The starting design was an antibody Fv modelled against a largely helical site on a DUF3861 domain-containing protein.

Target sequence: MKQHQYHVTVQHLKNAKGEASTYTERLEFYAGNHDDIFEIVERLKKADFFDDETTKSFGVGLKLFSEVMLENRDHPLFQEFLPQFGQFMKNLKQLVKTQSS

Starting design: VH: QVQLQESGGGLVQPRGSLKLSCAASGFTFSNYYMNWVRQAPGKGLEWVARILDKVISYATYYADSVRDRFTISRDDSQSMLYLQMNNLKTEDTGIYYCVREGFNGAFDYWGQGTTLTVSS VL: DIQLTQSPSSLAVSAGEKVTMNCKSSQNLRDILFGVILLAWYRQKPGQSPKLLIYWASIRDSGVPDRFTGSGSGTDFTLTISSVQAEDLAVYYCKQDEDLPTFGGGTKLEIK

Folding the sequences together gives this model.
């Protein structure tokens, strides 16, 4: 099965009060995905729903979360939710089409 | 339980008009994309038209064979789907199915169909 | 439009035999946003409306017997019935919905 391979890093910068982080290590992990997340972000960016930073957060989050669900669709957490997420994705696809020229 | 009931089929002359209706029950109609699919006598299935939900402003799509002649519409308050068919041709003859599009993208519920015959 | 070509157009087998039928797409089928294959299989028994069997190329709809298996990716898809029963007499259609939906021409299955 062909997948793109990613190294994901999350660095905590400031707490909710605006104070500098006390974490000295990053949250790091590897993730596979059948799709090129860079290409997905660029397509979402052209649809112009959000500013640049929000689009990256939305696109990366969407693809990381959806791959976990699709690879674990038998898990009780996902069984009834996955079809509803499918409708959300269908609506997103149609909105992206109407914004692209 | 999901039910889809088509009505309004009949015999029409070429270049005539007819409006099909579909009454839906047993599910939250407004949450689903709806479709019409037809089947000519002894032939295969042909998708005709799709109407989306409120989130996408009820966008509509048509097969090339019916574009500009057919209009799909819906009334979510009455759970009704419609197909207005104008300038009918003999090749439009067939059974017309009201079809629900499930969240997984498949056509998961089909009505019994209503028959349109376009003949001189 | 994406064209689907089904083969064979018809076949006849004895009850208990294995049947494989094919659906070939003119383009690769993959929904890049959701990551699923929008390819489904439908069964239409004589005088009846079509019924969904398989969605996303390989997932059986609720209540569909285990003898029905969908597989494939890219442009080549198959529906397999592992042990055909008399009630499987029907026409089988594949459908794609990557862009606008289109159906294959159907495969008619007869039981000897």
């Amino acid at each position: 099965m062909k997948q793109h391979q990613y190294h994901v890093t999350v660095q905590h910068l400031k707490n909710a009060k605006g104070e500098a982080s006390t974490y000295t290590e990053r949250l790091e992990f590897y993730a596979g995905n059948h799709d090129d997340i860079f290409e997905i972000v660029e397509r979402l960016k052209k649809a112009d729903f959000f500013d640049d930073e929000t689009t990256k957060s939305f696109g990366v989050g969407l693809k990381l979360f959806s791959e976990v669900m699709l690879e674990n669709r038998d898990h009780p957490l996902f069984q009834e939710f996955l079809p509803q997420f499918g409708q959300f994705m269908k609506n997103l696809k149609q909105l992206v089409k109407t914004q692209s020229s | 339980q999901v039910q889809l009931q088509e009505s309004g089929g009949g015999l029409v002359q070429p270049r005539g008009s007819l409006k099909l209706s579909c009454a839906a029950s047993g599910f939250t109609f407004s949450n689903y994309y709806m479709n019409w699919v037809r089947q000519a006598p002894g032939k295969g299935l042909e998708w005709v038209a799709r109407i989306l939900d409120k989130v996408i402003s009820y966008a509509t799509y048509y097969a090339d064979s019916v574009r500009d002649r057919f209009t799909i519409s819906r009334d979510d308050s009455q759970s009704m789907l419609y197909l207005q068919m104008n300038n009918l041709k003999t090749e439009d003859t067939g059974i017309y199915y009201c079809v629900r599009e499930g969240f997984n993208g498949a056509f998961d519920y089909w009505g019994q169909g209503t028959t349109l015959t376009v003949s001189s | 439009d994406i064209q689907l070509t089904q083969s064979p157009s018809s076949l006849a087998v004895s009850a208990g035999e294995k049947v494989t039928m094919n659906c070939k797409s003119s383009q690769n089928l993959r929904d890049i946003l959701f990551g699923v294959i929008l390819l489904a299989w439908y069964r239409q028994k004589p005088g009846q409306s079509p019924k969904l069997l398989i969605y996303w190329a390989s997932i059986r709809d609720s209540g569909v017997p285990d003898r029905f298996t969908g597989s494939g990716s890219g442009t080549d898809f198959t529906l397999t019935i592992s042990s055909v029963q008399a009630e499987d007499l029907a026409v089988y259609y594949c459908k794609q919905d990557e862009d606008l939906p289109t159906f294959g021409g159907g495969t008619k299955l007869e039981i000897k």

Numbering runs sequentially along each chain. Residues labelled VH or VL belong to the binder, and all others to the target. Every structure and binding outcome here came from computation, not from measurement.

CDR-L1 reached between the target's helices, with VL Ile32, Leu33 and Phe34 meeting residues that included Ile40, Leu70 and Met89. The VH loops lay along the stretch from Pro83 to Leu95, and acidic side chains from both chains paired with Lys90, Lys93 and Lys97.

The first candidate changed VH Phe103 to Asp in CDR-H3, where the ring had rested on Pro83, Gln84 and Gln87. Modelled with the target, it seemed no different as a binder, and the starting design remained the running best. Asp kept Pro83 and Gln87, while VH Glu101 gained packing against Lys90, so the ring appeared dispensable.

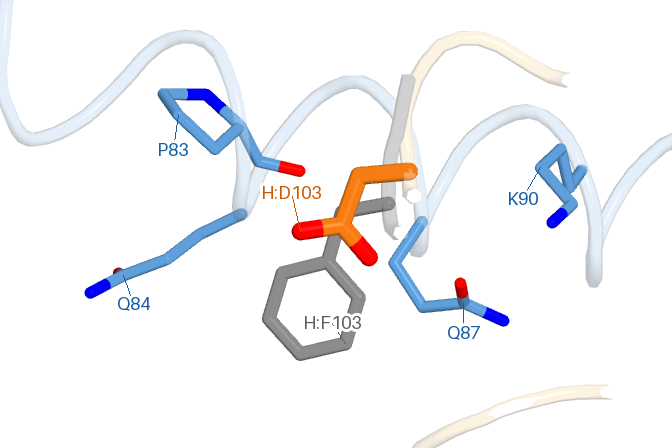
VH Phe103 to Asp beside Pro83, Gln84, Gln87 and Lys90, with the old side chain gray, the new one orange and target residues blue. Here and below, any dashes link polar atoms that lie close in one sampled model; the text counts only contacts that most of the models share.

Next came VL Asp31 to Tyr with VL Ile32 to Lys. Asp31 had only grazed Lys93, whereas Ile32 lay against Asp35, Glu39, Ile40 and Arg43 and hydrogen-bonded to Lys63 through its backbone. The pair behaved as a severely compromised binder in prediction and was dropped. No reliable pose emerged. Lysine may have been repelled by Arg43 and Lys63, though the tyrosine could equally have been responsible.

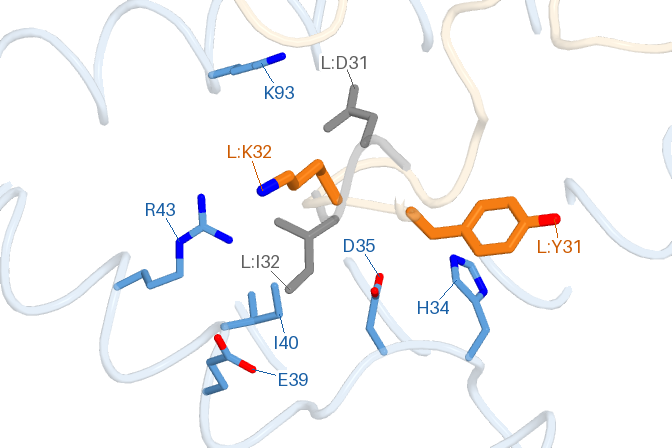
VL Asp31 to Tyr and Ile32 to Lys near Asp35, Glu39, Ile40, Arg43 and Lys93.

Another candidate combined VH Tyr33 to Trp with VL Leu33 to Phe. The tyrosine had touched Lys90 and hydrogen-bonded to Asn91; the leucine had touched Ile40 and Lys93, its backbone bonded to Lys63. Predicted binding improved greatly, and this became the running best. Both replacements kept those contacts, Trp adding packing on Asn91 and Gln94, and Phe reaching Arg43, Leu44 and Val96. The larger rings probably filled spare room, although their separate contributions were unknown.

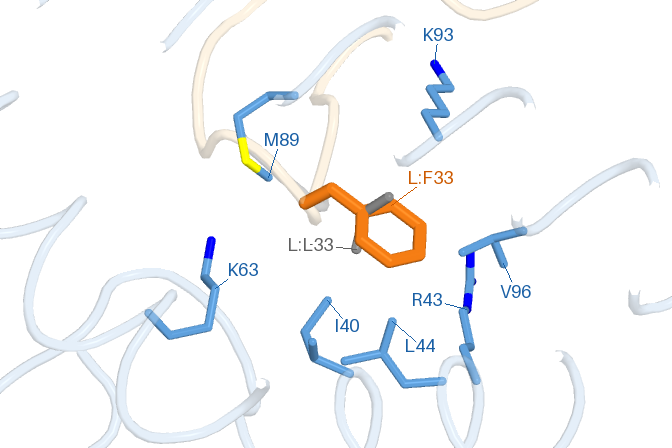
VL Leu33 to Phe among Ile40, Arg43, Leu44, Lys93 and Val96.

The new VL Phe33 to Tyr edit was then paired with VL Phe34 to His. Phe33 sat against Ile40, Leu44 and Val96, and Phe34 against Leu70, Leu82, Phe85, Gly86 and Met89. Together these edits strongly disfavored binding in the model and were discarded. The complex could not be placed with confidence. Both put polar groups into greasy surroundings, where shedding water may have gone unrewarded.

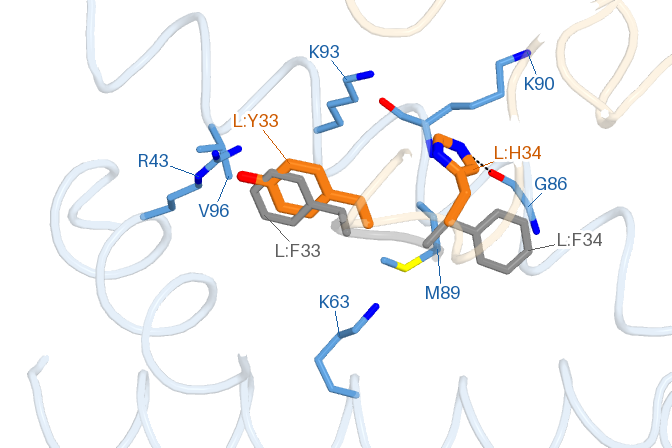
VL Phe33 to Tyr and Phe34 to His near Arg43, Lys63, Gly86, Met89 and Val96.

VL Arg30 to Tyr came with VL Phe33 to Asp. The arginine had touched His34 and formed a salt bridge with Asp35, while the phenylalanine occupied the patch around Ile40. Modelling suggested a large loss of affinity, so neither edit was kept. There was no dependable pose, but losing the salt bridge or burying a carboxylate could each have been costly.

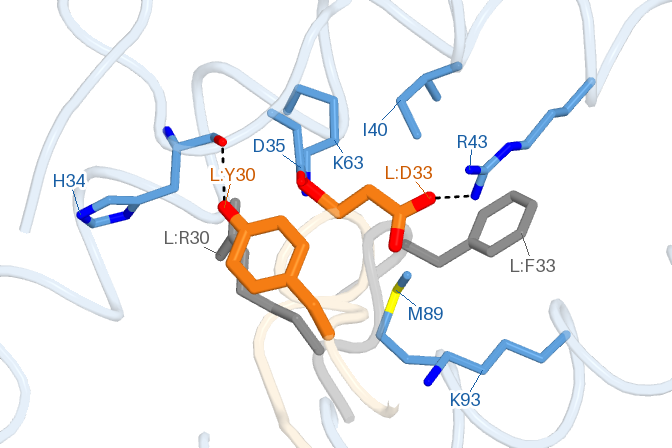
VL Arg30 to Tyr and Phe33 to Asp near His34, Asp35, Ile40 and Arg43.

VH Phe103 to Tyr and VL Arg30 to Asp altered the ring beside Pro83 and the partner of Asp35. This candidate was modelled as a much weaker binder and set aside, again without a trustworthy pose. Since VH position 103 had tolerated Asp, suspicion fell more on the new negative charge facing Asp35, although the hydroxyl's effect was not separated.

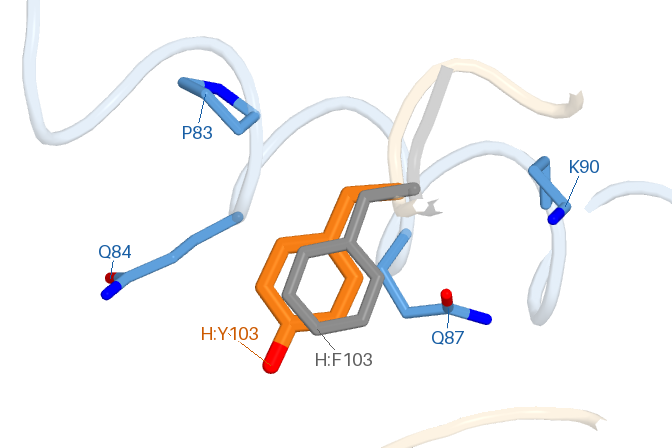
VH Phe103 to Tyr beside Pro83, Gln84, Gln87 and Lys90.

VH Ile56 to Val shortened a CDR-H2 side chain lying on Asn91, Gln94 and Leu95. The variant behaved as an improved binder computationally and became the running best. Valine kept all three neighbours, while packing against Gln94 was gained by VH Tyr61 and lost by VH Trp33. The smaller branch may have let the loop settle, but the contacts offered no clear explanation.

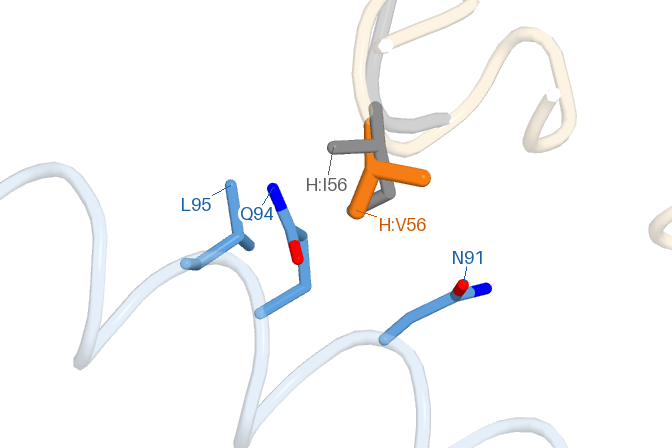
VH Ile56 to Val against Asn91, Gln94 and Leu95.

VH Asp53 to Gly accompanied VL Ile32 to Phe. The aspartate had hydrogen-bonded to Gln87 and Asn91, and the isoleucine had met Glu39, Ile40, Arg43 and Lys63. Predicted binding was essentially unaffected, and the running best stood. Glycine made no lasting contact, and VH Trp33 lost Asn91. Phe kept the packing but not the backbone bond to Lys63, while VL Phe33 picked up Leu44. Either both edits were tolerated or their effects cancelled.

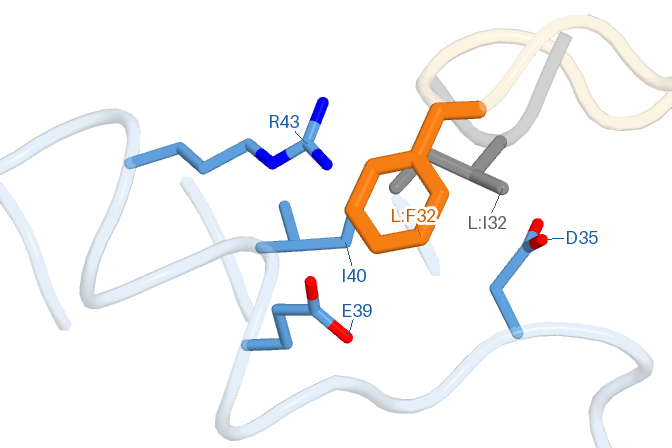
VL Ile32 to Phe beside Asp35, Glu39, Ile40 and Arg43.

VL Gly35 to Ser and VL Val36 to Phe enlarged adjacent CDR-L1 residues. The glycine had brushed Asp35, Lys63 and Leu70, and the valine had rested on Leu70. The edits disfavored modelled binding and were not retained. Serine hydrogen-bonded to Asp35 and the new ring added Arg73, but VL Arg30 lost His34 and VL Phe34 lost Leu82. Extra bulk, or the loss of glycine's flexibility, may have shifted the loop.

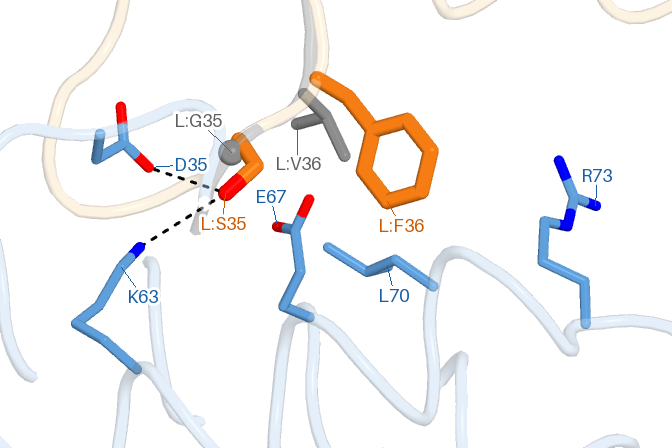
VL Gly35 to Ser and Val36 to Phe near Asp35, Lys63, Leu70 and Arg73.

The following candidate carried VH Leu52 to Ser and VL Leu38 to Trp. Leu52 had packed against Gln94, whereas Leu38 had scarcely reached Lys93. Modelling suggested that the binder lost affinity, and the pair was abandoned. Trp reached Lys90 and VH Phe103 gained a backbone hydrogen bond with Gln87, but serine left the target. Lost cover over Gln94, or crowding by the indole, may have outweighed those gains.

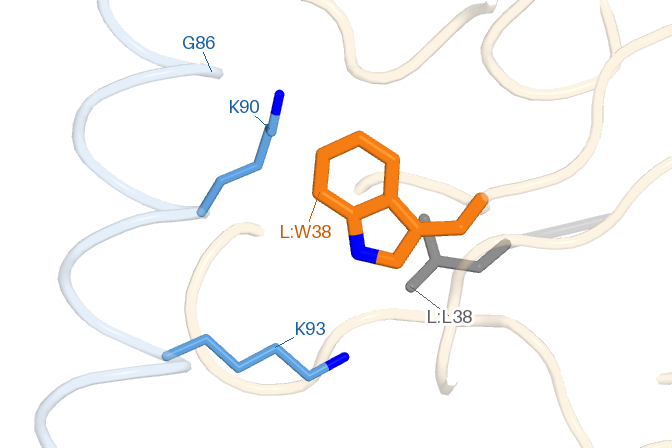
VL Leu38 to Trp near Gly86, Lys90 and Lys93.

VH Leu52 to Met revisited the Gln94 contact alongside VL Glu98 to Leu, which replaced a CDR-L3 residue holding Lys93 by a salt bridge and a backbone hydrogen bond. In the modelled complex this seemed a stronger binder, and it became the running best. Met stayed on Gln94, and Leu kept only the backbone bond. The salt bridge thus appeared expendable, and flexible methionine may have fitted better, but neither edit was tested alone.

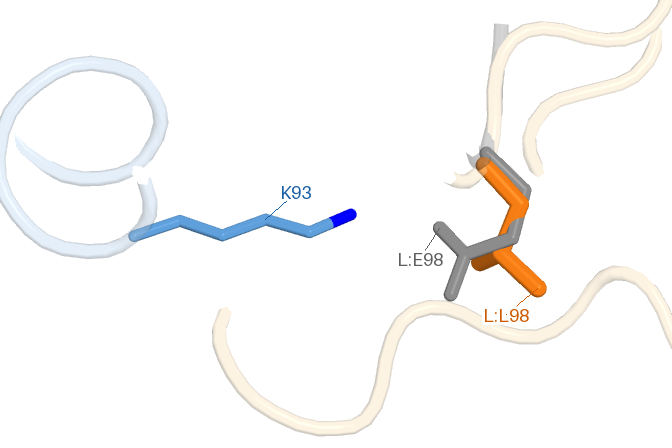
VL Glu98 to Leu beside Lys93.

VL Ile32 to Asp put a charge where isoleucine had touched Asp35, Glu39, Ile40 and Arg43. It behaved in prediction as a binder equivalent to the running best, which stayed in place. Asp kept the backbone bond to Lys63 and formed a salt bridge with Arg43, but sat close to Glu39. Attraction and repulsion plausibly balanced.

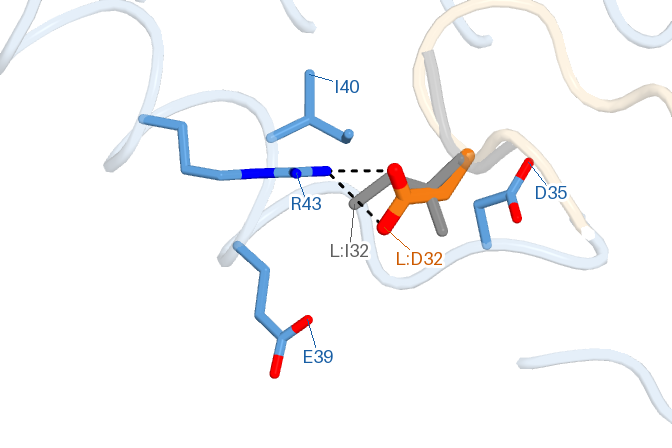
VL Ile32 to Asp among Asp35, Glu39, Ile40 and Arg43.

VL Asp99 to Tyr replaced the salt-bridge partner of Lys97. Computed binding hardly changed, and the edit was not adopted. Tyrosine found no steady contact, VH Tyr61 lost Lys97, and VL Trp56 gained Arg73. The ion pair may have been worth little because water competes well for such charges.

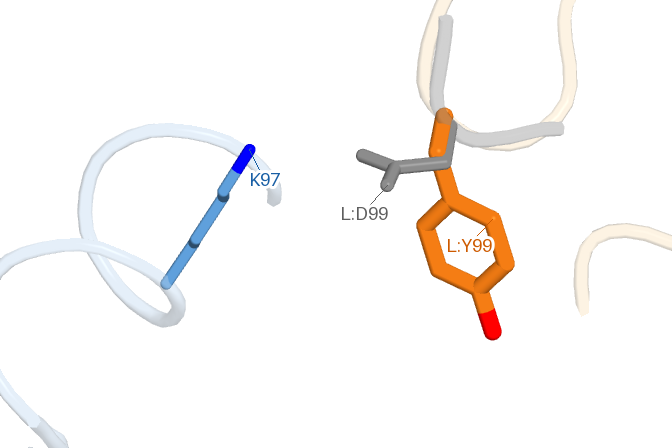
VL Asp99 to Tyr near Lys97.

VH Asp53 to Tyr enlarged the residue bonded to Gln87 and Asn91. The edit was predicted to disfavor binding and was left behind. Tyrosine kept both bonds and packed on Asn91, but VH Trp33 lost its hold there and VL Ile32 lost Glu39. Glycine had also cost the Trp33 contacts without an overall penalty, so bulk seemed the likelier problem.

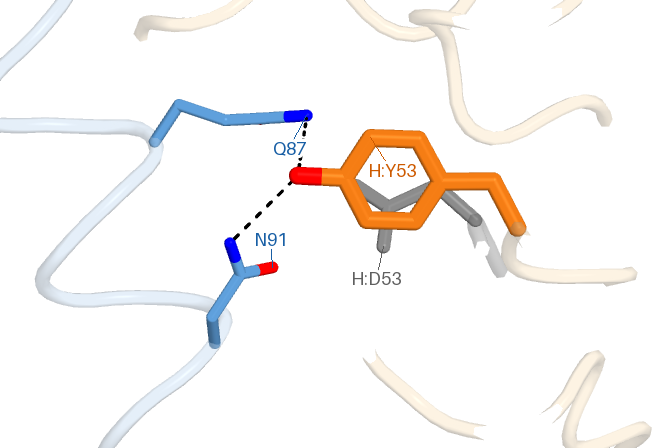
VH Asp53 to Tyr beside Gln87 and Asn91.

VH Asp53 to Arg changed that same hydrogen-bonding residue, together with VH Gly102 to Lys, where the backbone had bonded to Lys90. Modelling suggested a steep fall in affinity, and the running best was unchanged. No convincing pose formed. Two long cations near Lys90 could have brought both crowding and repulsion.

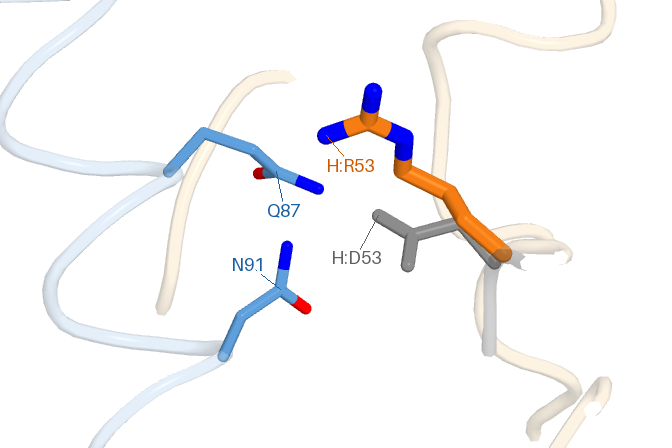
VH Asp53 to Arg near Gln87 and Asn91, with the variant laid onto the earlier design's pose.

VH Val56 to Asn and VL Phe34 to Asp replaced the residues lying against Leu95 and against the Leu70, Phe85 and Met89 patch, respectively. The candidate was modelled as a far weaker binder and was not carried forward. Its pose was uncertain, but both edits set polar groups against nonpolar surface, and burying Asp was probably especially costly.

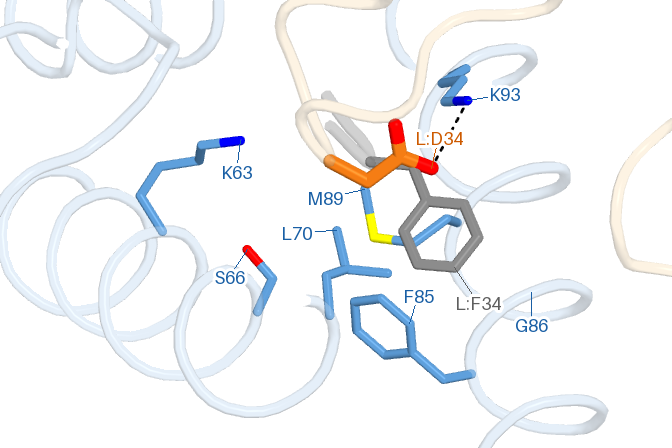
VL Phe34 to Asp near Lys63, Leu70, Phe85, Gly86 and Met89.

The best design overall carried VH Tyr33 to Trp, VH Leu52 to Met, VH Ile56 to Val, VL Leu33 to Phe and VL Glu98 to Leu. It was predicted to bind far better than the start, with a confidently modelled interface.

Final design: VH: QVQLQESGGGLVQPRGSLKLSCAASGFTFSNYWMNWVRQAPGKGLEWVARIMDKVVSYATYYADSVRDRFTISRDDSQSMLYLQMNNLKTEDTGIYYCVREGFNGAFDYWGQGTTLTVSS VL: DIQLTQSPSSLAVSAGEKVTMNCKSSQNLRDIFFGVILLAWYRQKPGQSPKLLIYWASIRDSGVPDRFTGSGSGTDFTLTISSVQAEDLAVYYCKQDLDLPTFGGGTKLEIK

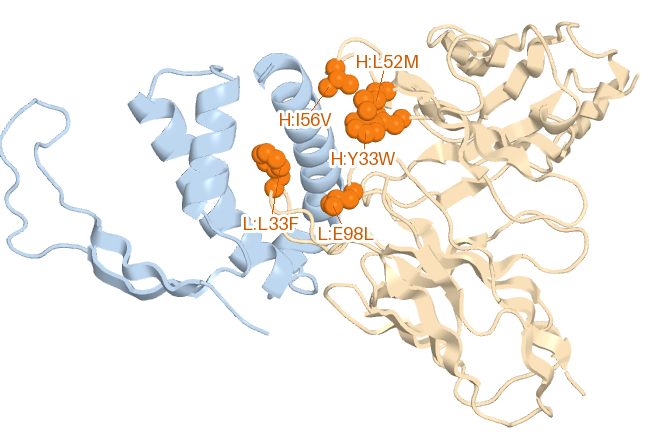
The whole final complex, with the target pale blue, the binder pale orange and side chains that differ from the start as orange spheres.

For this target, the predictions favored nonpolar rings at VL 33 and 34, facing the Ile40 and Leu70 patches, with VL Arg30 opposite Asp35. Along the helix bearing Lys90, Asn91 and Gln94, they favored Trp at VH 33, Met at VH 52 and a compact Val at VH 56. Of these preferences, only the valine was isolated by a single edit. VH 103 and VL 32 tolerated Asp, and the salt bridges from VL 98 and 99 appeared optional. The predictions argued against polar replacements at VL 33 and 34, removing VL Arg30, adding positive charge near the target's Arg43 or Lys90, and adding bulk at VH 53 or across VL 35 and 36.